Target, a carrier domain-containing protein from Actinomycetes (possibly just one domain of it): MERAPVNRDEVLQEIHQIAKEFAASSGRTVNENSQNFLDAYGFTSLDALEFLLLLEERFGVTFEDEDLTEDTLTSEDRLAEYVVERLG

Starting design, a 93-residue minibinder: SEKVRELIEEVLELAKEPVSPKVVRKIAKALLKAIVELRRSGADRELYEIIKALAESLFRRFMKSDSEEVREAAEESFALVFKVLDELEEEMN

Backbone model:
Amino acid sequence: MERAPVNRDEVLQEIHQIAKEFAASSGRTVNENSQNFLDAYGFTSLDALEFLLLLEERFGVTFEDEDLTEDTLTSEDRLAEYVVERLG
Amino acid sequence: SEKVRELIEEVLELAKEPVSPKVVRKIAKALLKAIVELRRSGADRELYEIIKALAESLFRRFMKSDSEEVREAAEESFALVFKVLDELEEEMN
């Protein structure tokens, strides 16, 4: 079965669901009042990296080598924007 | 595991290529993938030490480059490699 995203809102909803499931399986407490991706799910850099690689698998995208840096993974807005841009 | 060893081999093959900022970043990405796979496979201490030693050796090599672009790529990309290695080790203890 081939999976292809159809629109941005559906992609964002799926990303959000994957993040919730990943956080729950990692024993993280979700802070729904936070606007920061890492604060909202309590991710370490290792968690964020693993999450990003799961997104690669799920959506069939490849994150550029130069973007796998500490700055990219510690910025929730940049990570979410990055993923949406590669899917669109 | 076999996936971790395959990624280590990828790093070693990339290390044979002429040094450039692009090759440095590819190596860092392969190391990052190896660390995640190691976490997934039960975080074998022996494989952890191999990956850490390899990352440290390659970082020292790249920082000796006459190319500022190579050194900058190494500093930027390996910062994350060492951070996630430290975090993985904390999980192992």
């Amino acid at each position: 079965m081939e999976r292809a995203p159809v629109n941005r809102d559906e992609v964002l909803q799926e990303i959000h669901q994957i993040a919730k499931e990943f956080a729950a399986s990692s024993g993280r407490t979700v802070n729904e009042n936070s606007q920061n991706f890492l604060d909202a799910y309590g991710f370490t850099s290792l968690d964020a990296l693993e999450f990003l690689l799961l997104l690669e698998e799920r959506f069939g995208v490849t994150f550029e080598d130069e973007d796998l840096t500490e700055d990219t993974l510690t910025s929730e807005d940049r990570l979410a924007e990055y993923v949406v841009e590669r899917l669109g | 595991s076999e996936k971790v060893r395959e990624l280590i081999e990828e790093v070693l093959e990339l290390a044979k290529e002429p040094v450039s900022p692009k090759v440095v970043r590819k190596i860092a990405k392969a190391l990052l993938k190896a660390i995640v796979e190691l976490r997934r496979s039960g975080a074998d201490r022996e494989l952890y030490e191999i990956i850490k030693a390899l990352a440290e050796s390659l970082f020292r090599r790249f920082m000796k480059s006459d190319s500022e672009e190579v050194r900058e790529a190494a500093e930027e990309s390996f910062a994350l490699v060492f951070k996630v290695l430290d975090e993985l080790e904390e999980e192992m203890n």

The site on the target combines a hydrophobic strip (L46, L49, L53 and L68), the polar pair T44 and S45, and an acidic rim that includes D47, E50, E56, D65, E66 and E70. The binder faces it with helices 2 and 4. All structures and changes in binding described here are computed, not measured. Each trial makes replacements in the template, meaning the best design so far, which at first is the starting design.

## Trial 1: L32R/R39M/E91L

It seems from the prediction that L32R/R39M/E91L, placed in the template, is unfavorable to binding. In helix 2, R32 forms a salt bridge with target D65 but loses the leucine's contact with target L68, and binder K29 loses its own bridge to D65. M39 rests against target L46 and E50 without the arginine's bridges to D47 and E50. In helix 4, L91 removes a negative charge near target D47. The lost bridges may outweigh that relief, though no replacement is isolated.

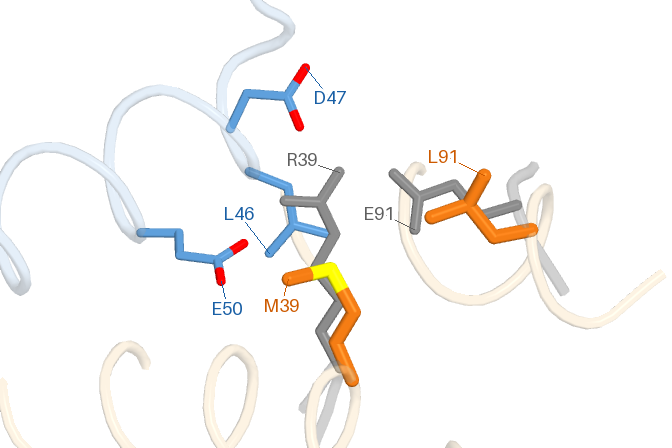
R39M and E91L near target L46, D47 and E50, with old side chains in gray, new ones in orange and target residues in blue. These views use one predicted model apiece and draw its polar contacts as dashes; the description keeps to bonds found in a majority of the models.

## Trial 2: L80P

For L80P, the computed result is parity with the template, which is retained. L80, in helix 4, leans on target T69, whereas P80 makes no lasting contact. Binder E87 picks up a hydrogen bond to target T44. Proline usually strains a helix, so its tolerance here suggests that the leucine contributes little.

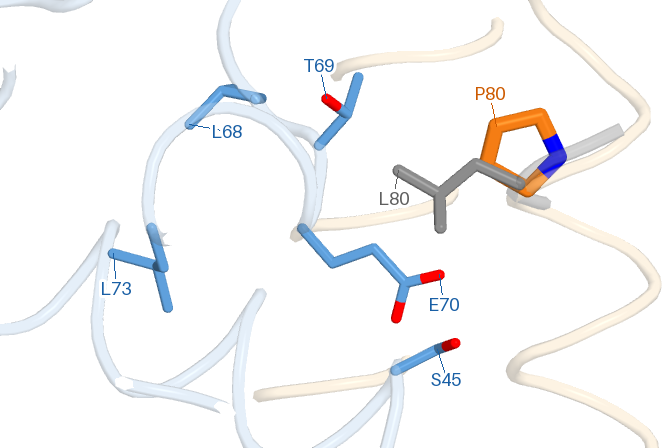
L80P with target S45, L68, T69, E70 and L73.

## Trial 3: L32F/V36G/K83R

Predicted affinity following L32F/V36G/K83R decreases relative to the template. F32 keeps target L49 but loses L68. V36 lies across target L49, E50 and L53, while G36 only grazes E50. R83 preserves the hydrogen bond to target S45 but not the salt bridge to E70, and binder R40 loses its bridge to target E50. Thinner hydrophobic cover and fewer charge pairs could both contribute.

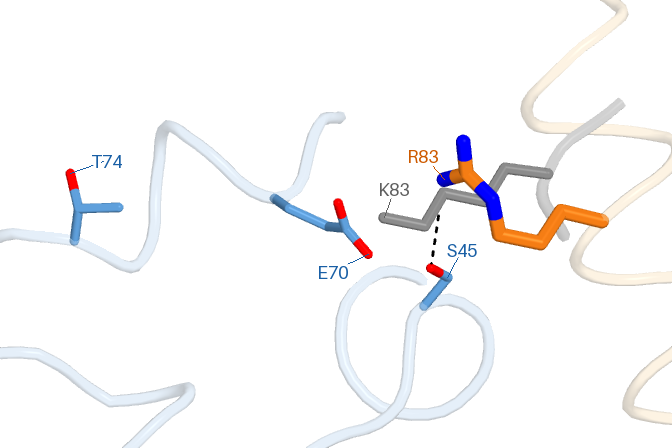
K83R with target S45, E70 and T74.

## Trial 4: R39M/E87R/E91M

For R39M/E87R/E91M, the predicted outcome is a large loss of affinity. The variant cannot be placed reliably on the target, so its contacts are unknown. In the template, R39 bridges target D47 and E50, E87 hydrogen-bonds to the backbone of target S45 and L46, and E91 lies near D47. Arginine at 87 cannot accept hydrogen bonds as glutamate does, so two neighboring polar anchors may be lost together.

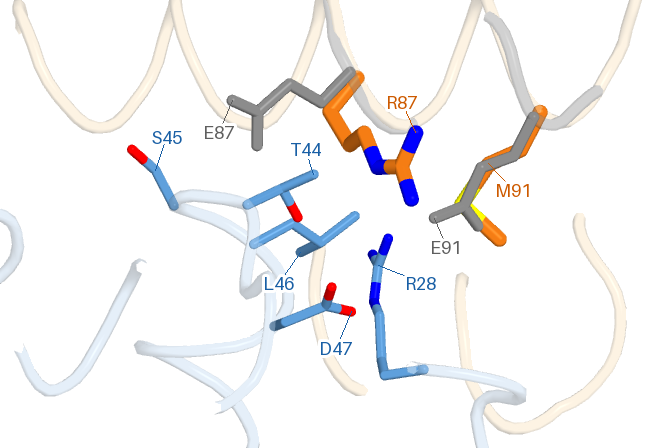
E87R and E91M, laid onto the template's pose, with target R28, T44, S45, L46 and D47.

## Trial 5: E87Q

Set against the template, E87Q is indistinguishable in predicted binding and is not adopted. Q87 keeps the hydrogen bonds to the backbone of target S45 and L46, and still lies against L46, though no longer against S45. An amide of the same length apparently serves as well as the carboxylate, so the charge seems dispensable.

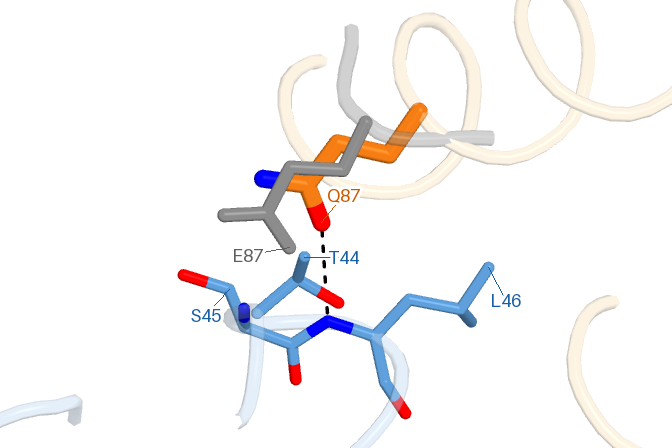
E87Q with target T44, S45 and L46.

## Trial 6: E76R

E76R appears inconsequential for predicted binding, and the template stands. E76, in helix 4, rests on target T69, which R76 merely brushes. Binder K29 also loses its contact with target D65. Although the target is acidic, the new positive charge finds no partner, which may be why it brings no benefit.

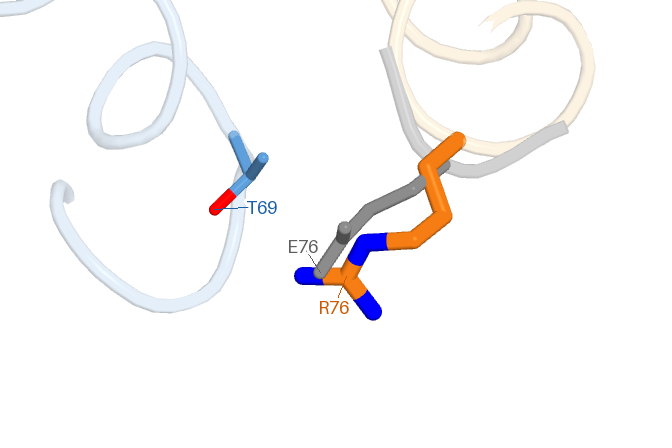
E76R beside target T69.

## Trial 7: V36K/R39M/E91Q

For V36K/R39M/E91Q, computed binding shows a large loss relative to the template. No dependable bound arrangement emerges. K36 substitutes a long, charged side chain for the valine that covers target L49 and L53, and M39 cannot form salt bridges with target D47 and E50. Either could outweigh Q91's removal of a like charge near D47, but their shares cannot be separated.

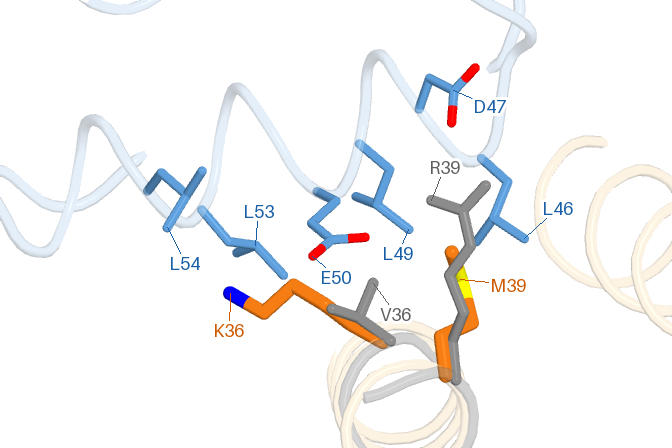
V36K and R39M, laid onto the template's pose, with target L46, D47, L49, E50, L53 and L54.

## Trial 8: K29R

With the template as reference, predicted affinity following K29R increases. K29, in helix 2, bridges target D65, hydrogen-bonds to the backbone of F63 and lies against L68. R29 does all this and also bridges target E56, while binder R25 and K83 give up some packing. The broad guanidinium group, with several hydrogen-bond donors, may suit a spot ringed by acceptors. This variant becomes the template.

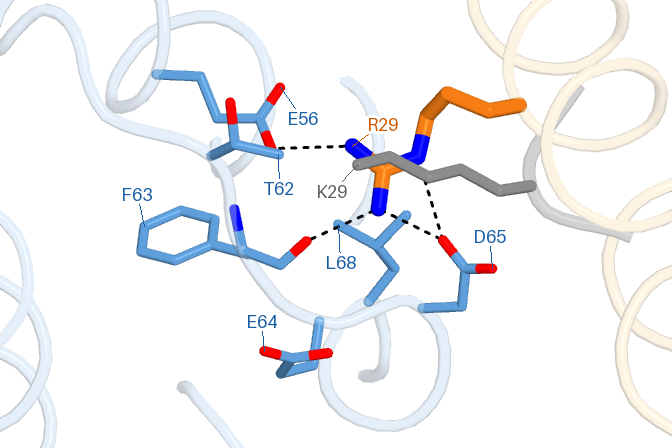
K29R with target E56, T62, F63, E64, D65 and L68.

## Trial 9: L80Y

The predicted outcome for L80Y is no appreciable change in affinity. In the current template, L80 only skims target S45 and L68. Y80 fits against target S45, L49, T69 and E70 and hydrogen-bonds to the S45 backbone, and binder E87 gains a hydrogen bond to S45. Why these added contacts yield no gain is unclear. The template keeps L80.

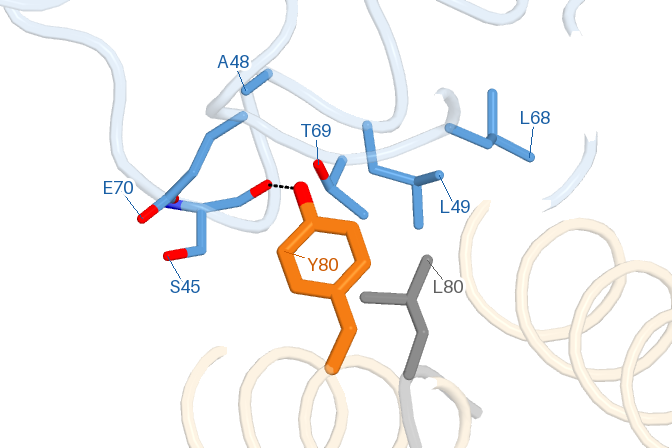
L80Y with target S45, A48, L49, L68, T69 and E70.

## Trial 10: S20T/K33E/E87T

Compared with the template, S20T/K33E/E87T is far inferior in modelled binding. Position 20 sits in a loop, clear of the target with either residue. E33, in helix 2, loosens the contact that lysine makes with target L53. T87 touches target T44 and L46 but makes none of the glutamate's hydrogen bonds, and binder R29 loses its bridge to target D65. A short, branched side chain may fit poorly at 87, though the trial does not isolate it.

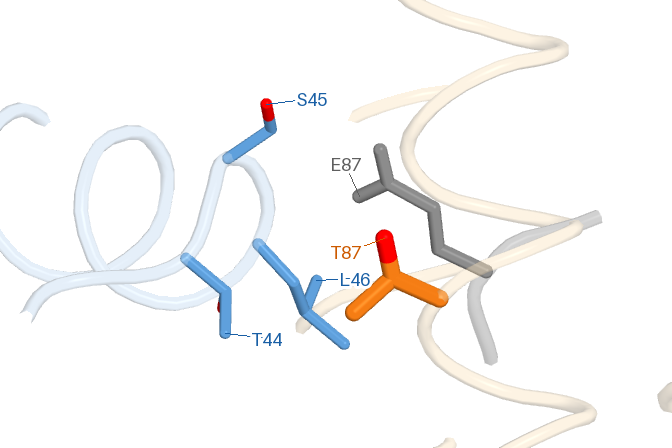
E87T with target T44, S45 and L46.

## Trial 11: R39Y

R39Y appears strongly unfavorable to predicted binding. Y39 still lies against target L46, but the salt bridges to D47 and E50 disappear, as does the hydrogen bond from binder K83 to target S45. This lone replacement suggests that packing at 39 cannot stand in for a positive charge between two acids. It also fits the losses in the variants carrying R39M.

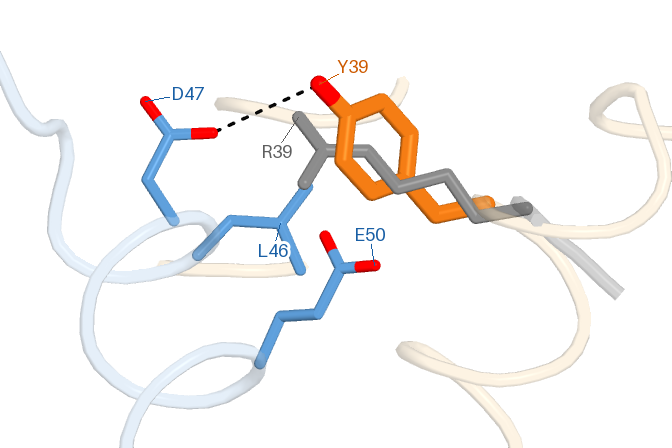
R39Y with target L46, D47 and E50.

## Trial 12: I27V

Computed binding for I27V is on a par with the template, which stays in place. Position 27 belongs to helix 2, but neither residue makes a sustained contact with the target. Removing one methyl group there presumably leaves the binding face undisturbed.

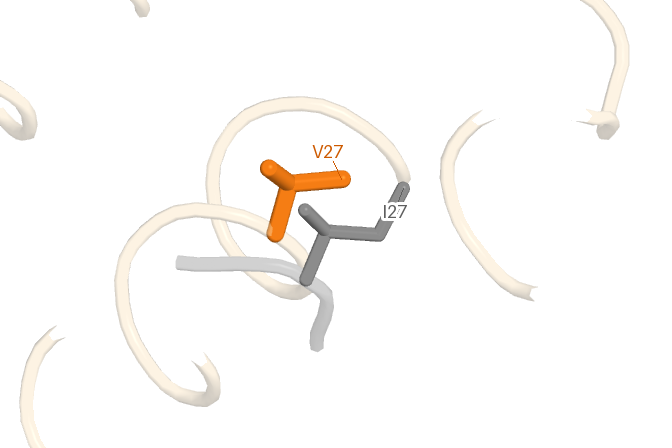
I27V, with no target residue near enough to be drawn.

## Trial 13: K33E/R40Q/L80Y

Following K33E/R40Q/L80Y, predicted affinity rises above that of the template. E33 rests on target L53, as lysine does. Q40, in helix 2, exchanges a salt bridge with target E50 for a hydrogen bond and close packing. Y80 spans target S45, L49, T69 and E70, now hydrogen-bonding to the backbone of both S45 and E70. Since L80Y alone is neutral, the gain may come from the other replacements or from the combination. All three carry forward into the new template.

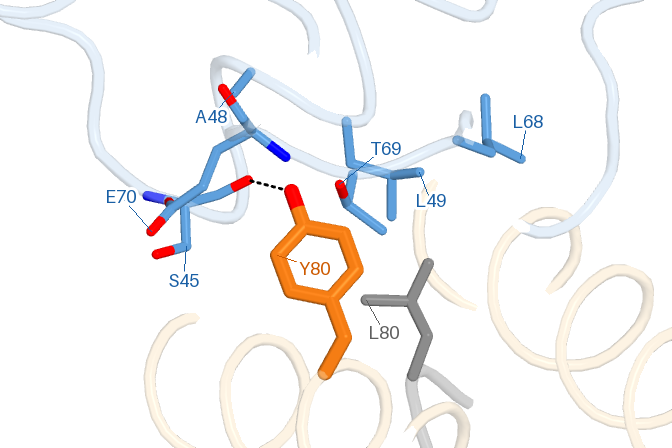
L80Y with target S45, A48, L49, L68, T69 and E70.

## Trial 14: R25D

For R25D, the prediction is a loss of affinity. R25, in helix 2, makes only glancing contact with target D65 and E66. D25 puts a negative charge close to E66. Repulsion is the likely cause, since charges act over a distance even where side chains hardly meet.

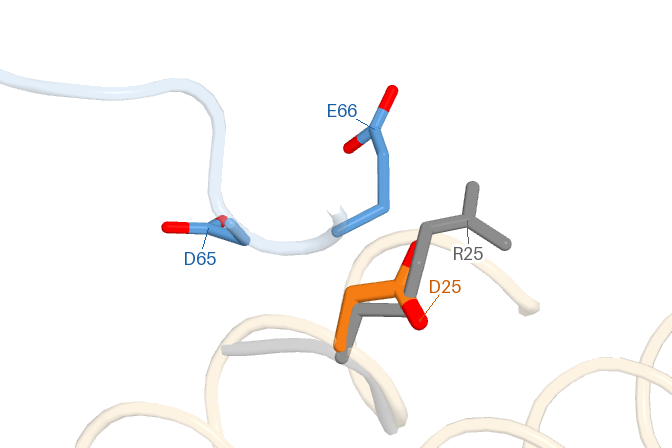
R25D near target D65 and E66.

## Trial 15: K26R/R29K/E91A

Set against the template, K26R/R29K/E91A is far inferior in predicted binding. R26, in helix 2, grazes target D65 just as lysine does. K29 retains the arginine's partners, including target E56 and D65, and A91 removes the like charge near target D47. Binder E33 now sits close to target E56, a possible repulsion. The direction agrees with the earlier preference for R29, but the contacts do not account for so large a loss.

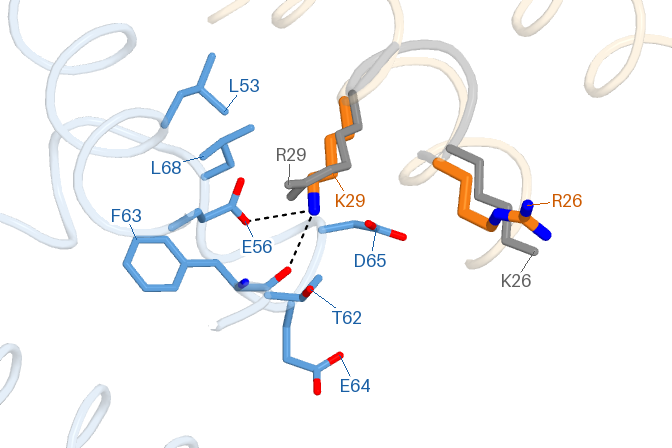
R29K and K26R with target L53, E56, T62, F63, E64, D65 and L68.

## Trial 16: E33Q

E33Q seems to make no difference to predicted binding, so the template keeps E33. Both side chains lie against target L53. Lysine makes that contact too, which suggests that position 33 works through its aliphatic stem more than its charge.

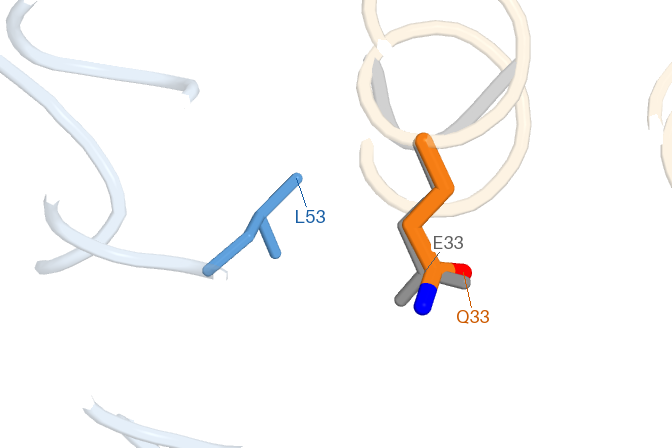
E33Q beside target L53.

## Trial 17: R25H/E33P/E87N

For R25H/E33P/E87N, the computed result is a large loss of binding relative to the template. H25 has no lasting target contact, and P33 hardly reaches target L53. N87 keeps the backbone hydrogen bonds to target S45 and L46 but loses the glutamate's other bonds to T44 and S45. Binder K83 also loses its hydrogen bond to S45. Proline may distort the middle of helix 2, and asparagine may be too short, but neither is tested alone.

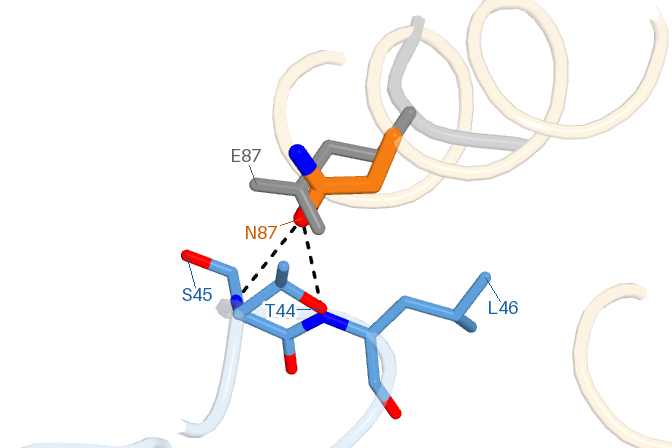
E87N with target T44, S45 and L46.

## Trial 18: E87L

Predicted affinity is maintained following E87L, and the template is unchanged. L87 forms none of the glutamate's hydrogen bonds but still sits against target S45 and L46. Hydrophobic contact may compensate, as leucine has no polar group to strip of water. Those hydrogen bonds therefore seem replaceable, and their absence alone is unlikely to explain the losses in the E87R and E87T variants.

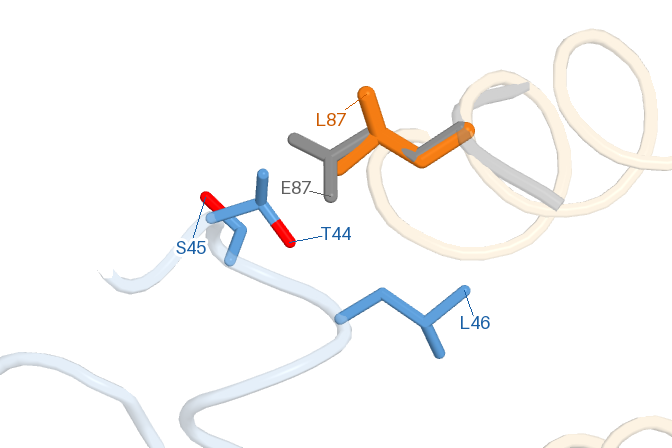
E87L with target T44, S45 and L46.

## Trial 19: L32A

For L32A, the predicted outcome is a loss of affinity. Both residues touch target L49, so the identity of the partner does not explain it. Alanine probably fills less of the space against the hydrophobic strip. The variants with arginine or phenylalanine here also lose ground, though alongside other replacements, so shape may matter as well as size.

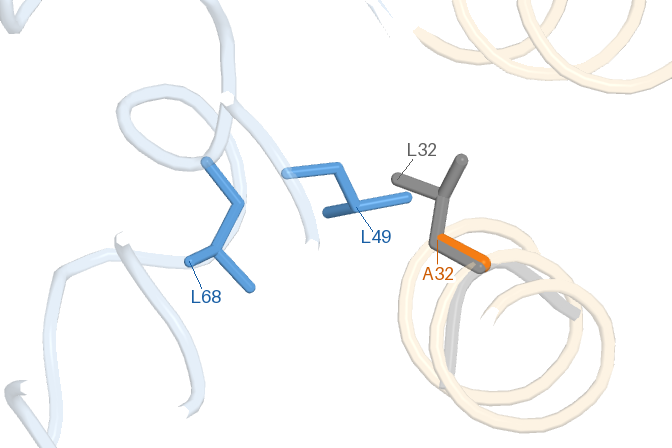
L32A with target L49 and L68.

## The final design

The best design is the template from trial 13, carrying K29R/K33E/R40Q/L80Y. It is predicted to bind far better than the starting design, with a confidently modelled interface.

Final sequence: SEKVRELIEEVLELAKEPVSPKVVRKIARALLEAIVELRQSGADRELYEIIKALAESLFRRFMKSDSEEVREAAEESFAYVFKVLDELEEEMN

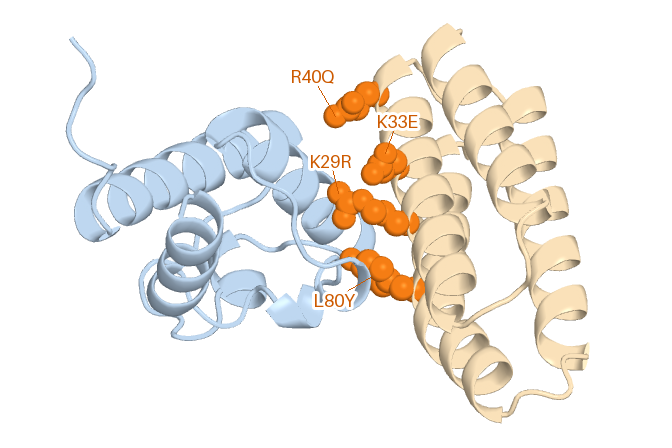
The whole final complex, with the target in pale blue, the binder in pale orange and side chains that differ from the start as orange spheres.

## What the target wants

The predictions favor a hydrophobic center flanked by well-placed positive charges. On binder helix 2, they favor arginine at 39, between target D47 and E50, and arginine at 29, between target E56 and D65. Leucine is preferred at 32, against target L49. V36 covers target L49 and L53, although its replacements appear only in combinations. Glutamate and glutamine serve equally at 33, and Q40 is favored as part of a set with E33 and Y80.

On helix 4, Y80 and K83 engage target S45 and E70, while V84 and L88, never varied, cover target L46. Position 87 accepts glutamate, glutamine or leucine against target S45 and L46. Binder positions 27 and 76 tolerate the replacements tried.

The predictions argue against removing the charge at 39, shrinking 32, or placing an acid at 25 near target E66. With less certainty, they disfavor glycine or lysine at 36, proline at 33, and arginine, threonine or asparagine at 87. Binder E91 remains close to target D47, yet no variant that removes this like charge improves predicted binding, and each also carries other replacements.